Nanobody substitutions against a bacterial Mrr-like protein

The target was a bacterial restriction system protein, the Mrr-like N-terminal domain-containing protein.

Target sequence: MEAEVASAITESELYVPLLQILDKAPGGFMTTAAIVVELENLFQPEGIDAEILKNRSDTHFSQKVRNIISHKNVPGNPINDGLVIYHSKRHGLEITDAGRAYLKRKGL

Starting nanobody, numbered sequentially along the chain: QVQLVESGGGLVQPGGRLRLSCAASGFTFKRYAMQWYRQSPGTERELVAAISAGDGFTDYGDSVKGRFTISRDNAKTTVYLEMNSLKPEDTATYYCSAQRGLFEYWGRGTQVTVSS

In silico complex, binder last:
Amino acid sequence: MEAEVASAITESELYVPLLQILDKAPGGFMTTAAIVVELENLFQPEGIDAEILKNRSDTHFSQKVRNIISHKNVPGNPINDGLVIYHSKRHGLEITDAGRAYLKRKGL
Amino acid sequence: QVQLVESGGGLVQPGGRLRLSCAASGFTFKRYAMQWYRQSPGTERELVAAISAGDGFTDYGDSVKGRFTISRDNAKTTVYLEMNSLKPEDTATYYCSAQRGLFEYWGRGTQVTVSS
Repeated sequence: MEAEVASAITESELYVPLLQILDKAPGGFMTTAAIVVELENLFQPEGIDAEILKNRSDTHFSQKVRNIISHKNVPGNPINDGLVIYHSKRHGLEITDAGRAYLKRKGL
Repeated sequence: QVQLVESGGGLVQPGGRLRLSCAASGFTFKRYAMQWYRQSPGTERELVAAISAGDGFTDYGDSVKGRFTISRDNAKTTVYLEMNSLKPEDTATYYCSAQRGLFEYWGRGTQVTVSS
């Protein structure tokens, strides 16, 4: 009964929306904070995704967004696959030409 | 029309503190990420701090982490930067920035000078 509370939004469901917002952004770049804002506006997370993380000021949804960076070495992740560049000094993500081409091929 | 107006800059001694404010108008403030950037002559503009709209996620440049605090007041449409333990290296023009998707706005900047 207490078995599971499934997240409504998975990390991989964020990948195409992430590429799409970066593609539209000035210079193809957004800070992590701006990415969180834009993805929150698109997904309007609810339930556990809207809950504040223990001892933090941010939500489980914002953590899922940041986990894209943490999991950058996993096949299928857009950073791993060369669709997005993580700029640690600029604290943000930039779409690559490969990322833009991916969107175009998929009709996205 | 969009305006971002920074204030609170000035001359301060090393080890001192300042609080910058950026008053915003002309857009739905609560829907935007707010950011502070700084630039010294001969250098590129660098991110100082960022705060998201929804959940209050904050991020800081490595050189200011632990010394500076970004916060926002959506009712007053104002973002703040509390600067503690100021160093001569913090001397720069500080710019307020707002971003939401395609839209990116910048203030005109306020000067912070840290000197004896």

All structures and binding effects here were computed rather than measured, so they may be mistaken.

1. The first variant changed G to N at binder position 56, a CDR2 glycine that grazed target S57. This was predicted to be highly advantageous and became the working design. N56 also only grazed S57, but binder framework residues E46 and L47 gained contacts with target K89, and binder D55 no longer sat near the like-charged target D58. The benefit may therefore have been indirect.

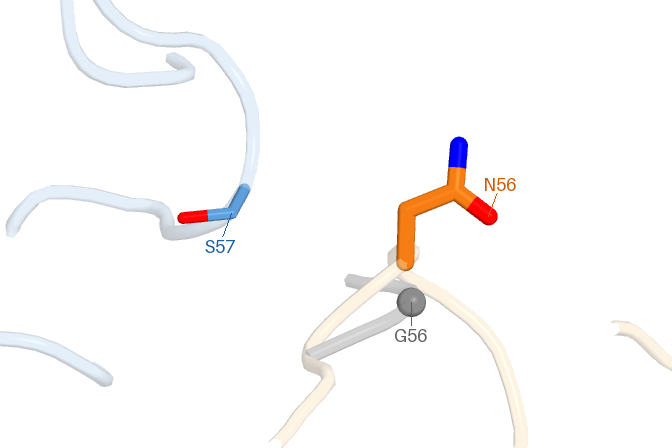
G to N at position 56 beside target S57, with the old side chain gray, the new one orange and the target blue. The close-ups each come from a single predicted structure, whose polar contacts are dashed; the text counts only contacts that most of the models share.

2. A to I at position 50 replaced a CDR2 alanine that lightly touched target A33. The substitution was predicted to be severely damaging and was dropped. No reliable complex emerged, though a branched side chain may simply have been too large here.

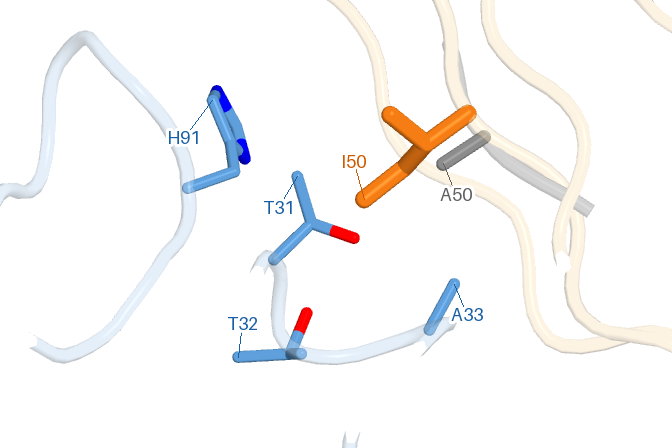
A to I at position 50, with target T31, T32, A33 and H91.

3. In CDR3, L to P at position 102 replaced a leucine resting against target K24. Predicted to be advantageous, it joined the working design. Proline only skimmed target K24, A25 and P26, while binder N56 took over from D55 against target T59. The contacts offered little explanation, but proline may have steadied the loop.

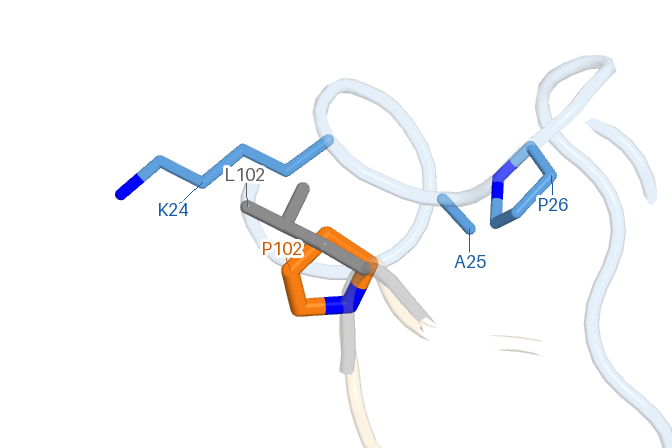
L to P at position 102, with target K24, A25 and P26.

4. F to A at position 57 replaced a CDR2 ring that lay against target T32, A33, V36, D58, S62 and R66. The change was predicted to be severely damaging, so F57 stayed. The variant could not be placed with confidence, probably because a methyl group could not cover the same surface.

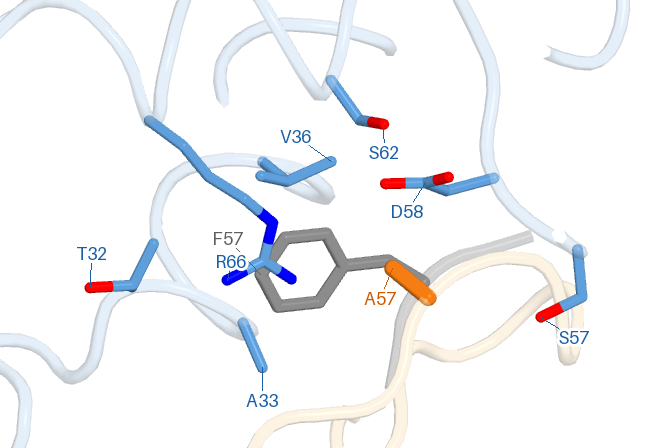
F to A at position 57, with target T32, A33, V36, D58, S62 and R66.

5. Binder D59, in CDR2, formed a salt bridge with target R66 and a hydrogen bond with target H91. D to A at position 59 was predicted to be highly damaging and was discarded. Alanine still touched H91 but made neither bond, and framework contacts with target K89 and R90 were lost. The carboxylate likely helped hold this region in place.

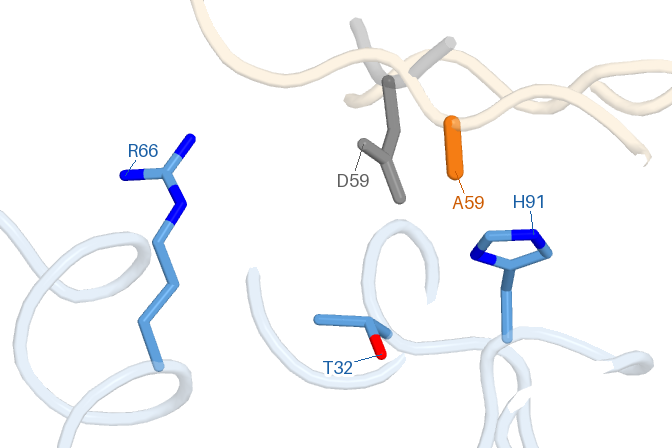
D to A at position 59, with target T32, R66 and H91.

6. This variant paired A to T at position 33 with Q to A at position 99. The CDR1 alanine had touched target A33 and A34, while the CDR3 glutamine lay against target M30 and A34 and hydrogen-bonded to the target F29 backbone. The pair was predicted to be damaging and was not kept. T33 preserved its predecessor's contacts, but A99 made no lasting ones, and binder D59 lost its salt bridge. Removing glutamine was a plausible cause, although neither substitution was tested alone.

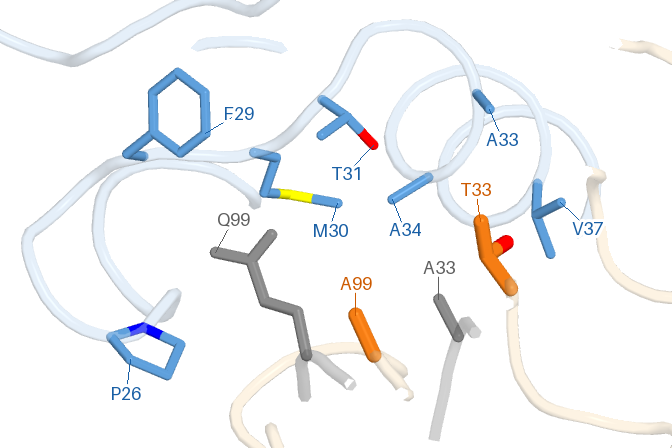
A to T at position 33 and Q to A at position 99, with target F29, M30, A33 and A34.

7. D to N at position 59 put an amide in place of the acid that bonded to target R66 and H91. This was predicted to be severely damaging, and D59 remained. There was no dependable structure to inspect, but since asparagine is close to aspartate in shape, the negative charge probably mattered.

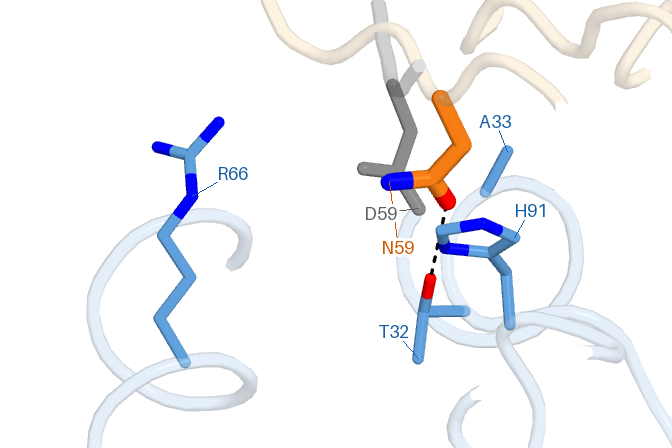
D to N at position 59, with target T32, A33, R66 and H91.

8. N to G at position 56 reverted an asparagine that by now hydrogen-bonded to target E40 and leaned on target T59. The reversal was predicted to be damaging, so N56 stayed. Glycine merely brushed target S57, framework contacts with target K89 disappeared, and binder D55 sat near the like-charged target E40. This again suggested that position 56 influenced how the whole nanobody was seated.

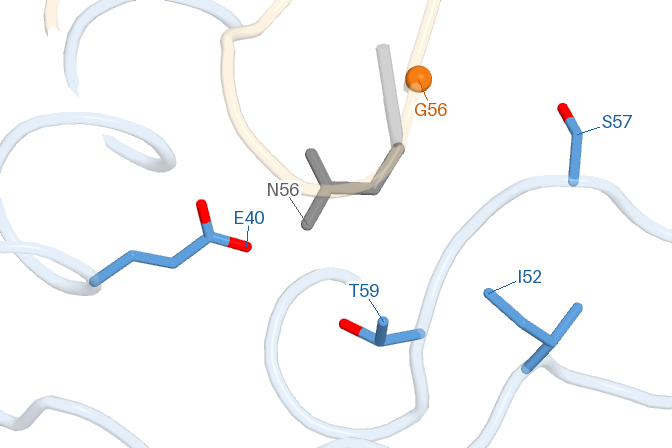
N to G at position 56, with target E40, I52, S57 and T59.

9. Two CDR1 substitutions came together, R to S at position 31 and Y to F at position 32. The arginine had grazed target V37, and the tyrosine had no consistent partner. The combination was predicted to be advantageous, and both entered the working design. S31 still grazed V37 and F32 found no steady partner, so the contacts did not explain the gain, and neither substitution could be credited alone.

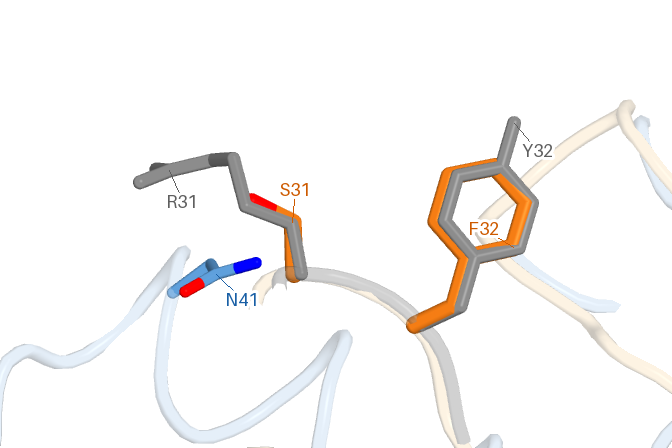
R to S at position 31 and Y to F at position 32, with target N41.

10. F to N at position 57 exchanged the ring lying across target T32, A33, V36, D58, S62 and R66 for an amide. Predicted to be highly damaging, the variant was set aside. Its placement was uncertain, but a smaller, polar group was presumably a poor match for this partly nonpolar patch.

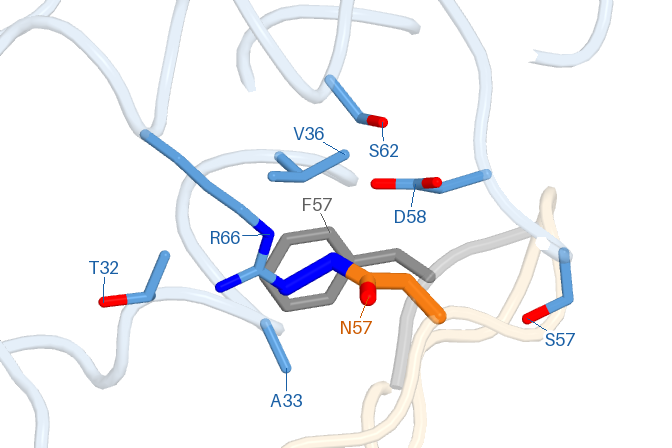
F to N at position 57, with target T32, A33, V36, D58, S62 and R66.

11. D to E at position 55 lengthened a CDR2 acid that only brushed target S57. This was predicted to be tolerated, with no clear change, and the working design kept D55. Glutamate made no persistent contact, suggesting that neither acid contributed much at this stage.

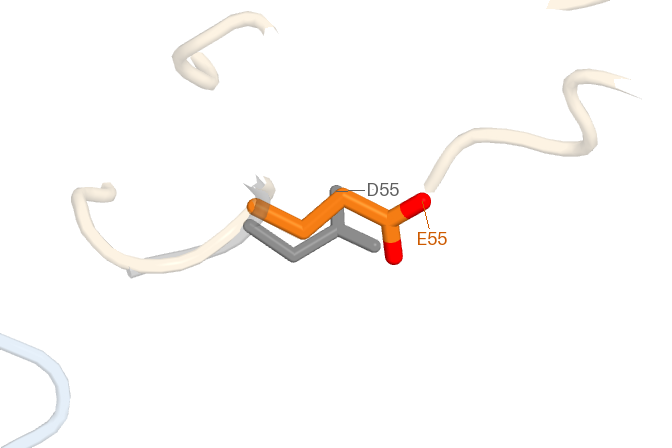
D to E at position 55, with no target residue near enough to be drawn.

12. N to G at position 56 was combined with F to S at position 57. The asparagine had touched target T59 and shared a backbone hydrogen bond with target D58, while the ring covered the patch around target V36 and R66. Together they were predicted to be severely damaging, and neither was adopted. No trustworthy arrangement resulted. Earlier variants suggested that both could have contributed.

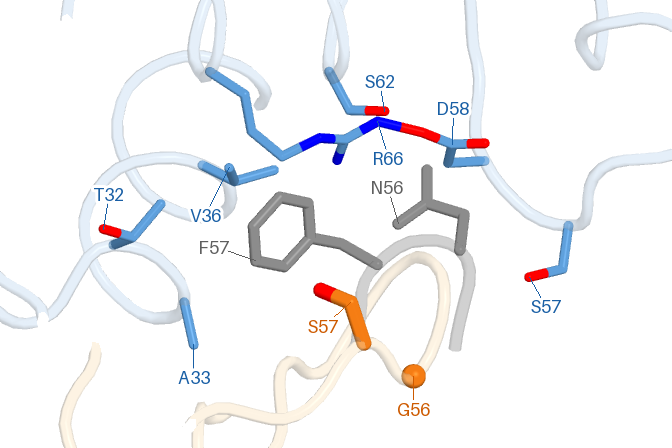
N to G at position 56 and F to S at position 57, with target V36, S57, D58 and R66.

13. A to Y at position 50 came with R to K at position 100. The alanine had lightly touched target A33, and the CDR3 arginine lay against target E38 in a salt bridge. This variant was predicted to be highly damaging and was dropped. It gave no reliable complex. Crowding by tyrosine would fit the isoleucine result, but the effect of lysine could not be separated.

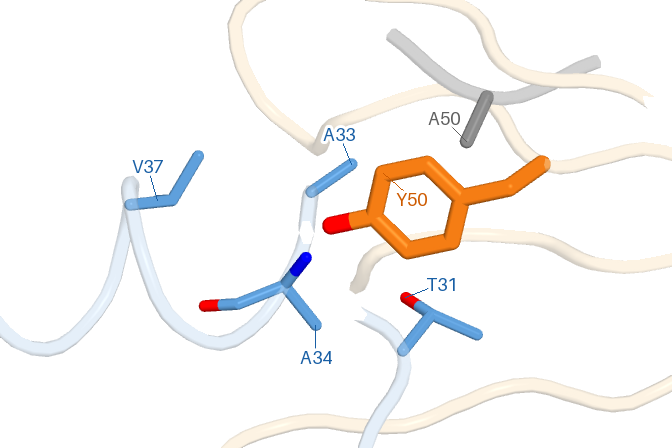
A to Y at position 50, with target T31, A33, A34 and V37.

14. N to L at position 56 and F to L at position 57 replaced the asparagine beside target D58 and T59 and the ring on the neighboring patch. The double substitution was predicted to be severely damaging and went no further. The L56 backbone hydrogen-bonded to target S57, while L57 reached target V36, D58 and R66 but not T32, A33 or S62. Binder D55 also approached the like-charged target E40. Hydrophobicity alone may not have replaced the ring, though either substitution could have been responsible.

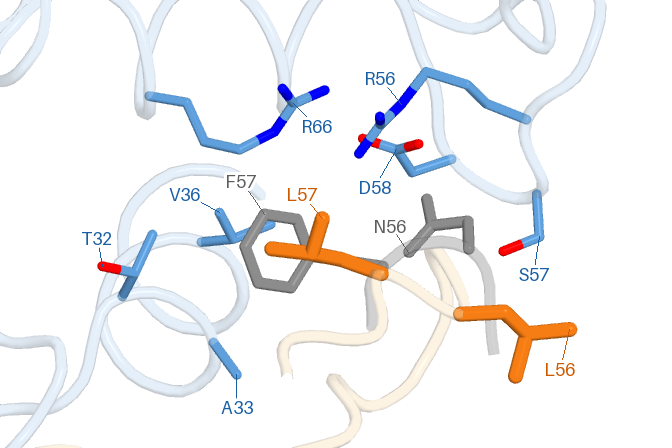
N to L at position 56 and F to L at position 57, with target V36, S57, D58 and R66.

15. T to V at position 58 accompanied D to Y at position 59. The threonine backbone had hydrogen-bonded to target R66, and the aspartate engaged target R66 and H91. The pair was predicted to be highly damaging and was rejected. Valine kept the backbone bond, whereas tyrosine rested on H91 without the salt bridge or hydrogen bond. Given the other variants at 59, lost charge was the likeliest reason, although valine may have contributed.

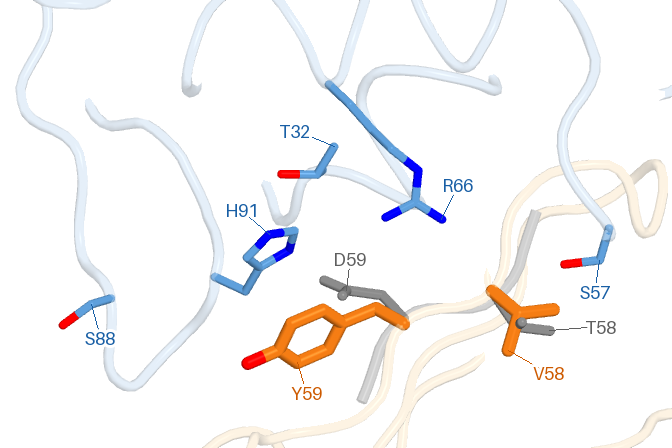
T to V at position 58 and D to Y at position 59, with target T32, R66 and H91.

16. R to H at position 100 replaced the arginine salt-bridged to target E38. Histidine was predicted to be damaging, leaving R100 in place. It hydrogen-bonded to E38 but formed no salt bridge, probably because it is shorter and mostly uncharged at neutral pH.

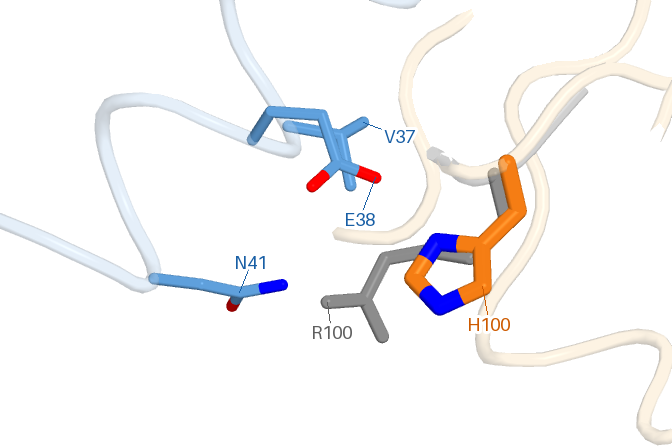
R to H at position 100, with target V37, E38 and N41.

17. S to T at position 52 added a methyl group to a CDR2 serine that skimmed target A33, V36 and V37. It was predicted to be tolerated, with essentially no change, and S52 was retained. Threonine sat more snugly against those residues, but binder F57 lost contact with V36, and nearby backbone hydrogen bonds were rearranged. The gains and losses may have cancelled.

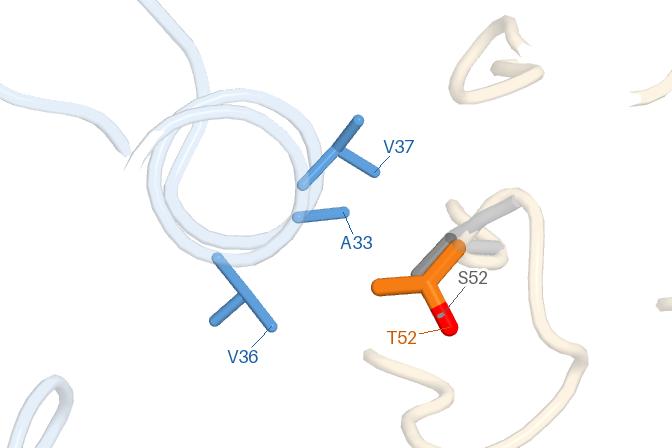
S to T at position 52, with target A33, V36 and V37.

The best design was variant 9, predicted to be a large improvement on the start. It carried R to S at position 31, Y to F at position 32, G to N at position 56 and L to P at position 102.

Final sequence: QVQLVESGGGLVQPGGRLRLSCAASGFTFKSFAMQWYRQSPGTERELVAAISAGDNFTDYGDSVKGRFTISRDNAKTTVYLEMNSLKPEDTATYYCSAQRGPFEYWGRGTQVTVSS

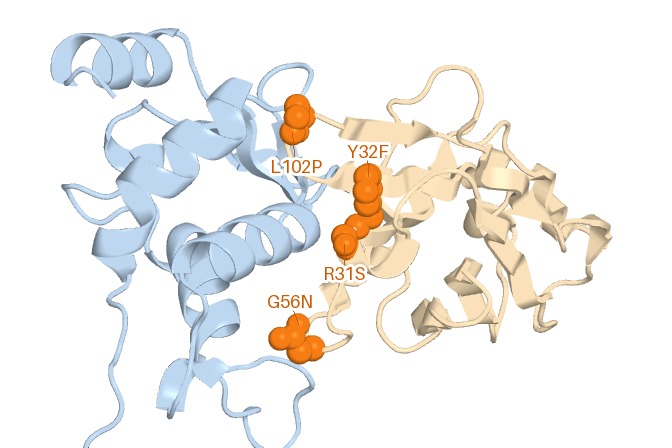
The whole final complex, with the target pale blue, the binder pale orange and side chains that differ from the start as orange spheres.

Overall, the predictions favored a binder anchored by CDR2. That meant an aromatic F57 across the target patch around A33, V36 and R66, a negatively charged D59 facing target R66 and H91, and asparagine rather than glycine at binder position 56. In CDR3, they favored a positively charged R100 against target E38, proline over leucine at 102 and, less certainly, Q99 reaching the target F29 backbone. Binder S31 and F32 were favored as a pair, for unclear reasons.

The modelled interface also included binder Q35 against target T31, the binder G101 backbone against target E38, and framework E44, E46 and L47 along the target's K89 to H91 stretch, though none of these was varied. Conservative changes at binder positions 52 and 55 made little difference. The changes to avoid, by these predictions, were adding bulk at 50, removing the ring at 57, and giving up the charge at 59 or 100.